The target was a DUF1508 domain-containing protein: MGKFIISKRTNDDYQFNLKAVNGQVILTSQGYNSKAACENGIESVKTNSKEDSKFERKTSSNGKPFFNLKAGNGQIIGTSEMYESESGRENGIESVKNNAPDASVEDETNK

The starting design was an 81-residue helical minibinder: MSRPARRLIRALETLARDLRGHPEARRARDLMRQAIRDLRRNGRVSRELLKAIFRQLDRHMSEIDPRDFPRFDDEVRRFQQ

Co-folded model of the target and the binder:
Amino acid sequence: MGKFIISKRTNDDYQFNLKAVNGQVILTSQGYNSKAACENGIESVKTNSKEDSKFERKTSSNGKPFFNLKAGNGQIIGTSEMYESESGRENGIESVKNNAPDASVEDETNK
Amino acid sequence: MSRPARRLIRALETLARDLRGHPEARRARDLMRQAIRDLRRNGRVSRELLKAIFRQLDRHMSEIDPRDFPRFDDEVRRFQQ
Repeated sequence: MGKFIISKRTNDDYQFNLKAVNGQVILTSQGYNSKAACENGIESVKTNSKEDSKFERKTSSNGKPFFNLKAGNGQIIGTSEMYESESGRENGIESVKNNAPDASVEDETNK
Repeated sequence: MSRPARRLIRALETLARDLRGHPEARRARDLMRQAIRDLRRNGRVSRELLKAIFRQLDRHMSEIDPRDFPRFDDEVRRFQQ
């Protein structure tokens, strides 16, 4: 199972990363101005990652595939790493679907 | 110019490059250019300017390479140490 890691950015916003079992970061959140908002974002990922229609497939300015995970209102709740191929991106989407719903939450703030 | 300042400038340049061709991101690019100028001229950049840049990056997350934002965050941390 995967793991959500809550951390603080240098601007004091909270963010989370979803790590797969192998330790690879497969989804990164936006900044949140409170820990509670960040935790709500994690729950939104757990819910929405079950539905393929919530994954927005994109290509970066450098031509590399990546994806966003969206909530029901269309807001982006997580963004993937860059992949070297479209098949890699699809494997990454599958990894989020498999790792997110039951992932534990580790809070690294306050260290 | 110091090594941390040079590294932070490169991170800012990378983000500005990611946002090229996106007219809606003009404010983000302008703030990044200001930060680069401040670093080149003074070796410093204000906390307020950096905070504004972070806010703009969240608004444009889908237009940047996802690895470039965490890298920028790391370089800010190193620069401030």

The binder's third and fourth helices lay against the target's strands and loops, reaching target R9, T10 and N11 as well as Q30, K58 and T79 to M82. All structures and shifts in binding were computed, and none was verified experimentally. Below, target residues are labelled as such, and all others are the binder's.

The starting sequence served as the working design, and its first mutant was H22→D/F54→G/P70→N. F54 had rested on target R9 and N11, while H22 and P70 had no steady partners. Checked in silico, it looked like a wash and was set aside. The pose shifted, N70 hydrogen-bonded to target Q15 and N17, and K51 paired with target D12, but lost packing may have offset these gains.

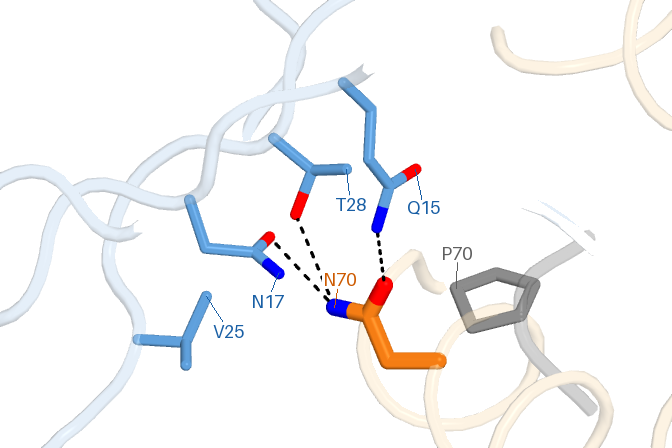
P70→N is shown near target Q15 and N17, with the old side chain gray, the new one orange and target residues blue. Only one of the repeated predictions is pictured each time, with dashes for its possible hydrogen bonds; the text follows the consensus of the predictions, so the two can differ.

F54→G/S62→W/F69→W changed both phenylalanines on target R9 and the serine against target K58. With these mutations, predicted binding weakened. No reliable pose emerged, so crowding by the tryptophans was only a possible cause.

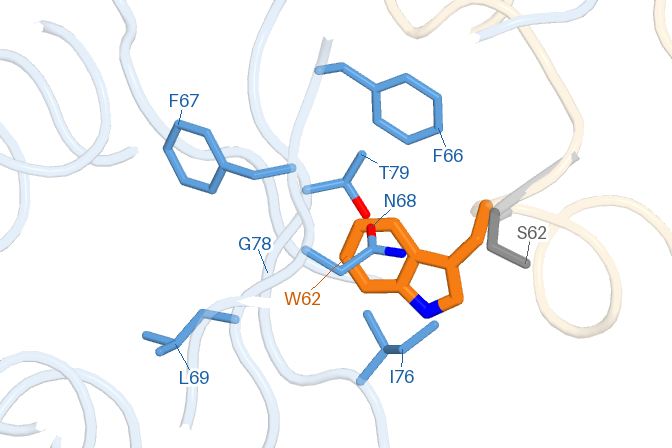
S62→W is overlaid on the earlier pose near target F66, N68 and I76.

M61→V/F69→Y/D73→T altered residues touching target Q30, R9 and T10, respectively. This binder was predicted to grip the target worse. Its placement was uncertain, but threonine may have failed to replace D73's hydrogen bonds to target T10.

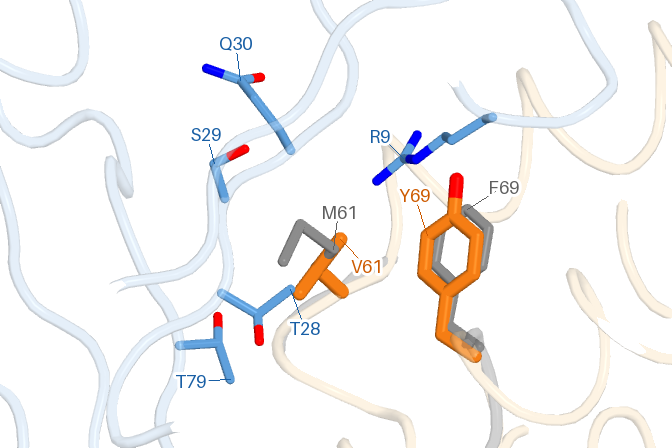
M61→V/F69→Y is overlaid on the earlier pose near target R9 and Q30.

H22→D/Q56→E put acids at loop and third-helix positions that lacked lasting target contacts. In silico, it looked no better or worse and was not kept. Neither acid found a partner, which probably explained the indifference.

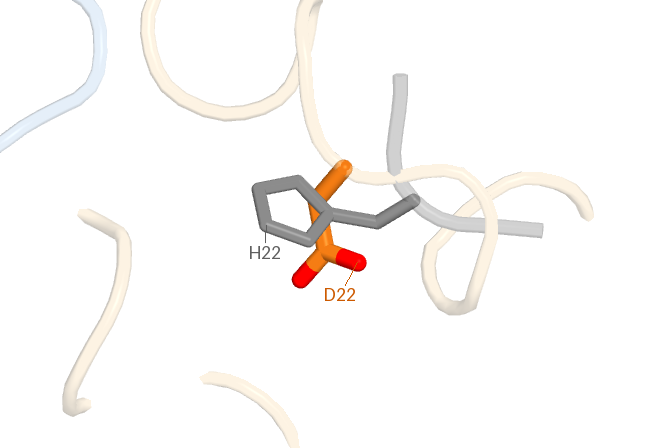
H22→D is shown with no target residue close enough to draw.

F54→H/S62→G replaced the ring on target R9 and N11 and the serine on target K58. Modelled binding held steady, leaving the working design unchanged. H54 still touched target N11 and hydrogen-bonded to target T10, while the G62 backbone bonded to target K58, apparently an even trade.

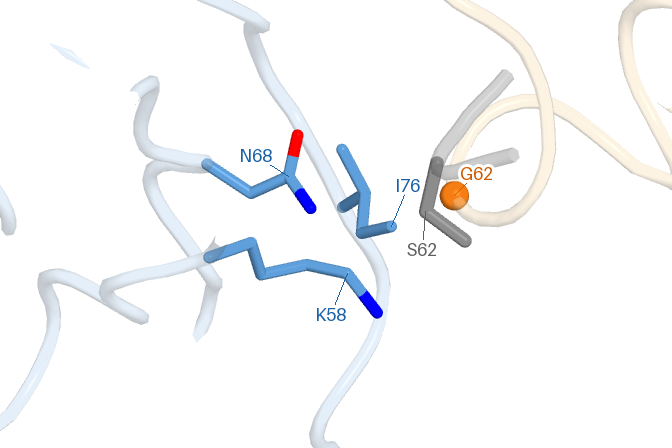
S62→G is shown near target K58, N68 and I76.

F54→Q/R67→W changed the same ring and an arginine close to the like-charged target K64. The modelled binder gripped worse. It had no dependable pose to explain why, but any relief of charge repulsion seemed insufficient.

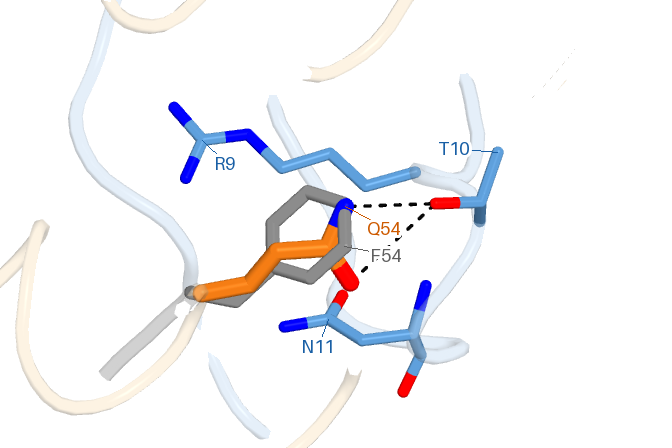
F54→Q is shown beside target R9, T10 and N11.

M61→S/R67→Y shortened the methionine on target Q30 and replaced the arginine near target K64. Checked computationally, it looked like a downgrade. The geometry was unresolved, though serine plausibly lacked methionine's reach and nonpolar surface.

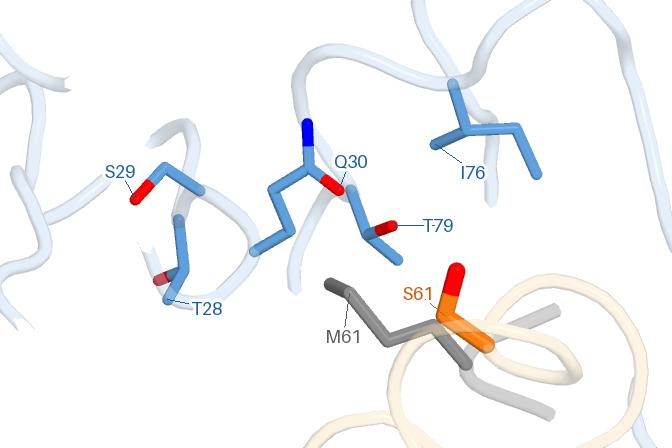
M61→S is shown near target S29, Q30 and T79.

F54→L/R67→L placed leucines at the positions beside target R9 and N11 and near target K64. With this pair, computed binding weakened. No trustworthy complex was obtained, so neither leucine could be singled out.

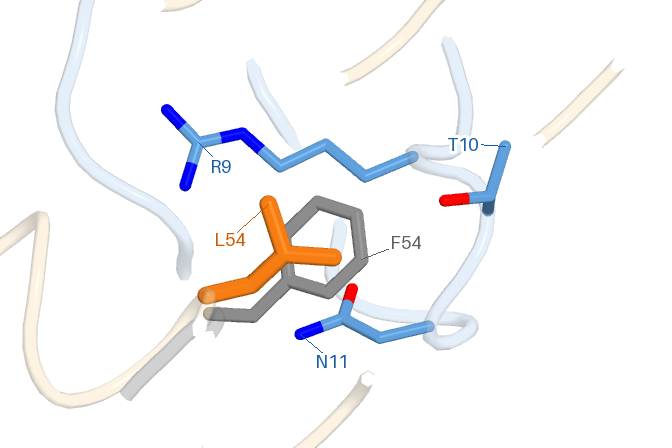
F54→L is shown with target R9, T10 and N11.

F54→Y/D73→H changed two residues lying against target R9, of which D73 also bonded to target T10. The predicted grip loosened. The pose was unclear, but a second setback involving D73 suggested that its small, hydrogen-bond-accepting carboxylate suited this loop.

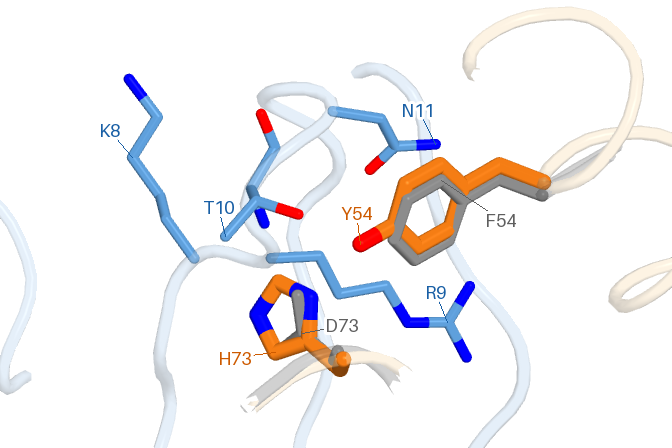
F54→Y/D73→H is overlaid on the earlier pose beside target K8 to N11.

D58→K/F69→H reversed the charge that formed a salt bridge with target R9 and swapped a ring touching that arginine. In silico, it looked like a step down. The binder could not be placed reliably, though lysine would be expected to repel target R9.

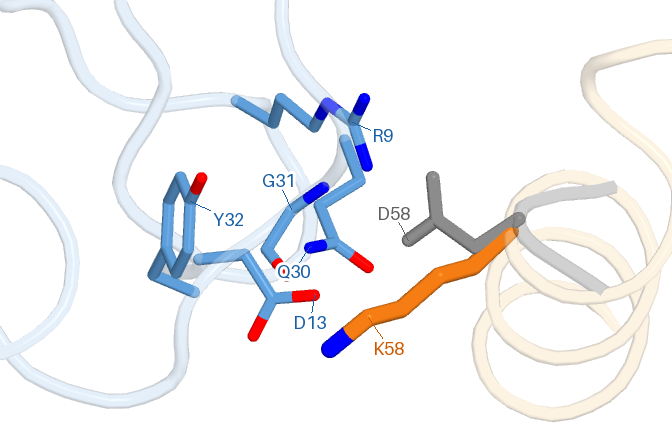
D58→K is overlaid on the earlier pose near target R9, D13 and Q30.

D58→Q/M61→S neutralized the same acid and trimmed the methionine, both previously against target Q30. With these mutations, predicted binding fell. No convincing pose remained, perhaps because charge pairing and packing were removed together.

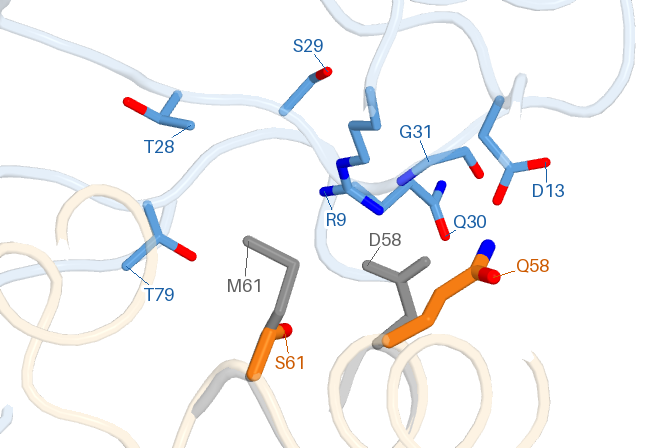
D58→Q/M61→S is overlaid on the earlier pose near target R9, Q30 and T79.

F54→H/S62→A/I64→T revisited the ring on target R9 and N11 and the serine on target K58, and changed a loop residue grazing target M82. The modelled binder gripped about the same and was not adopted. H54 stayed on target N11, while A62 and T64 made only glancing contacts, suggesting that the original side chains were replaceable.

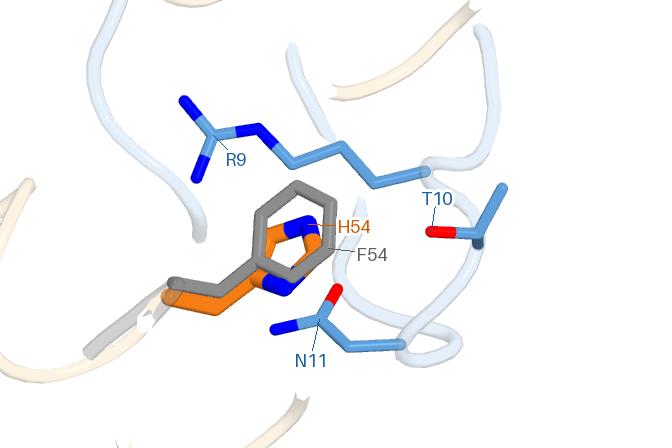
F54→H is shown beside target R9, T10 and N11.

G21→H/S62→E/F79→L changed the serine on target K58 and two residues without steady partners. Checked in silico, it looked like an upgrade and became the working design. E62 formed a salt bridge with target K58, lay against target F66 and hydrogen-bonded to target N68, probably outweighing repulsion from target E56. H21 and E63 also engaged target S61, while L79 made no stable contact, so glutamate was a likely contributor but could not take sole credit.

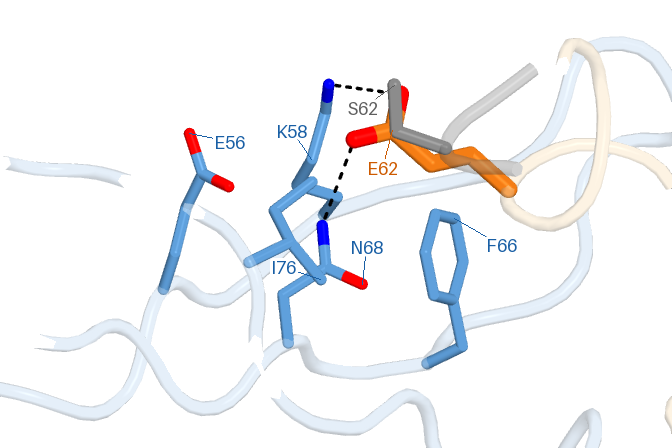
S62→E is shown among target E56, K58, F66 and N68.

On that background, E63→S/F69→R replaced the glutamate hydrogen-bonded to target S61 and the ring on target R9. With this pair, predicted binding weakened sharply. Without a credible pose, lost hydrogen bonds and repulsion between arginines both remained possible reasons.

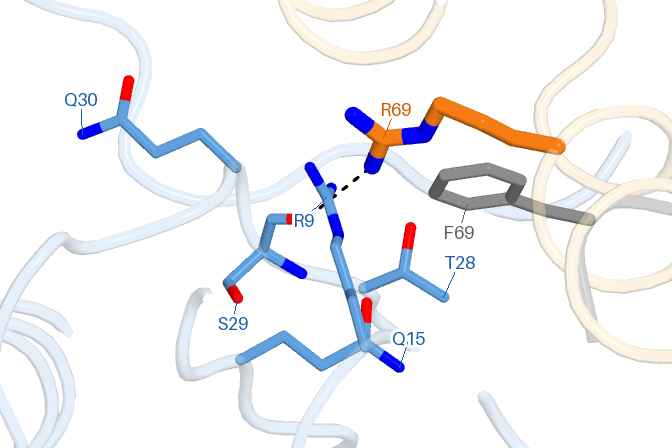
F69→R is shown near target R9, Q15 and Q30.

H22→D/P70→N changed a histidine that brushed target S61 and a proline with no steady partner. This binder was predicted to grip better, and both mutations were carried forward. N70 hydrogen-bonded to target Q15 and N17, D65 engaged target E81 and M82, and D22 stayed peripheral. The asparagine amide, able to donate and accept hydrogen bonds, seemed the likelier contributor. Context apparently mattered, since the same bonds had brought no net gain in the first mutant.

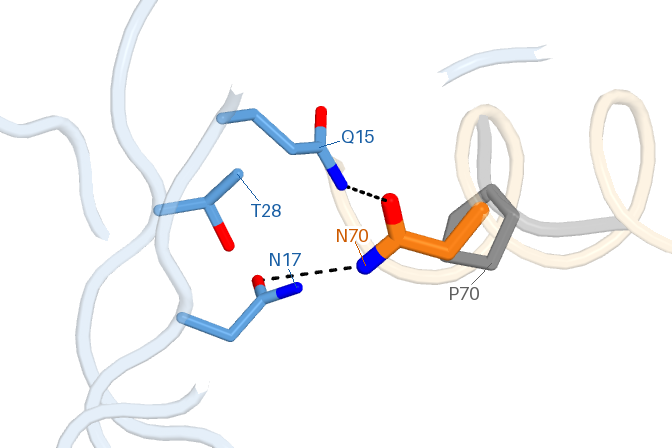
P70→N is shown with target Q15, N17 and T28.

R17→N/R67→F/N70→H altered an arginine skimming target N62, another now salt-bridged to target E81, and the asparagine bonded to target Q15 and N17. In silico, it looked like a major downgrade. F67 lay against target Q24, V25 and E81 but could not form the salt bridge, H70 lost the bond to target Q15, and position 17 stayed marginal. Added packing apparently could not replace the polar pairings, and H21, D65 and D73 lost contacts too.

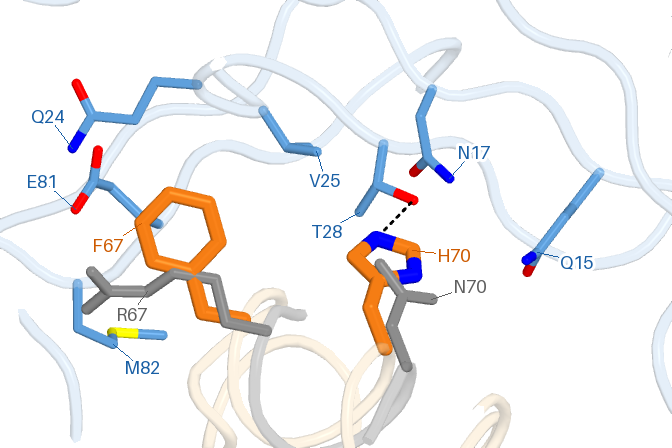
R67→F/N70→H is shown near target Q15, N17, Q24, V25 and E81.

F54→G/F69→R replaced the rings then resting on target N11 and R9, respectively. With this pair, predicted binding improved greatly, and the mutant became the working design. R69 lay along target R9 despite their like charges and hydrogen-bonded to target N11. G54 scarcely touched the target, but R55 and D58 reached target N11, and K51 formed a salt bridge with target D12. Removing bulk may have let that target loop settle closer. Each mutation had appeared earlier in mutants that brought no gain, so the benefit seemed to depend on their pairing or on the background.

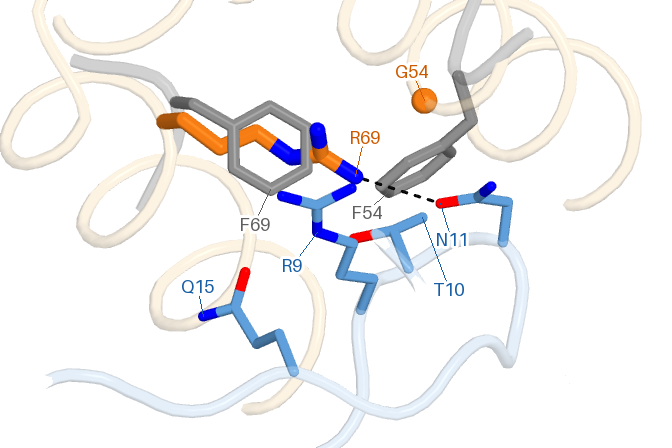
F54→G/F69→R is shown beside target R9, T10, N11 and Q15.

The best design, predicted to bind far better than the start, carried G21→H/H22→D/F54→G/S62→E/F69→R/P70→N/F79→L: MSRPARRLIRALETLARDLRHDPEARRARDLMRQAIRDLRRNGRVSRELLKAIGRQLDRHMEEIDPRDRNRFDDEVRRLQQ

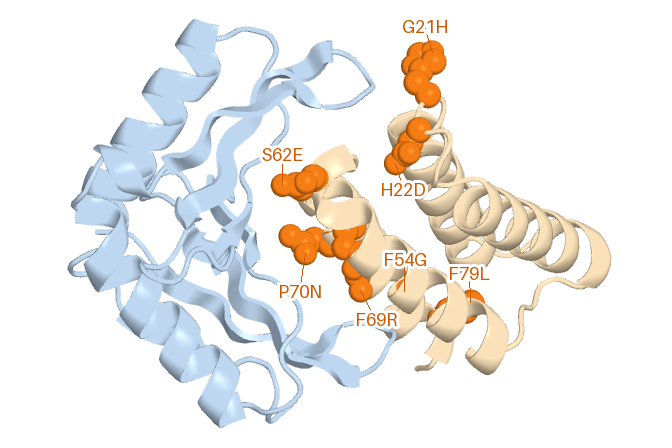
The final complex is shown with the target pale blue, the binder pale orange and the changed side chains as orange spheres.

For this target, the predictions favored a largely polar face on the third and fourth helices. Charged side chains met their opposites: D58 with target R9, E62 with target K58, K51 with target D12, and R67 with target E81. Hydrogen-bonding groups filled in around them, with E63 at target S61, N70 at target Q15 and N17, and D73 at target T10. M61 supplied a long nonpolar side chain against target S29, Q30 and T79, while H21 reached target N62 from a loop. Near target N11, the favored combination was glycine at 54 and arginine at 69, with E63 retained.

The predictions disfavored mutants that gave up the acids at 58, 63 or 73, shortened M61, made 67 hydrophobic or aromatic, or put other rings at 69. Because those mutations always came with others, these preferences applied most firmly to the combinations tried.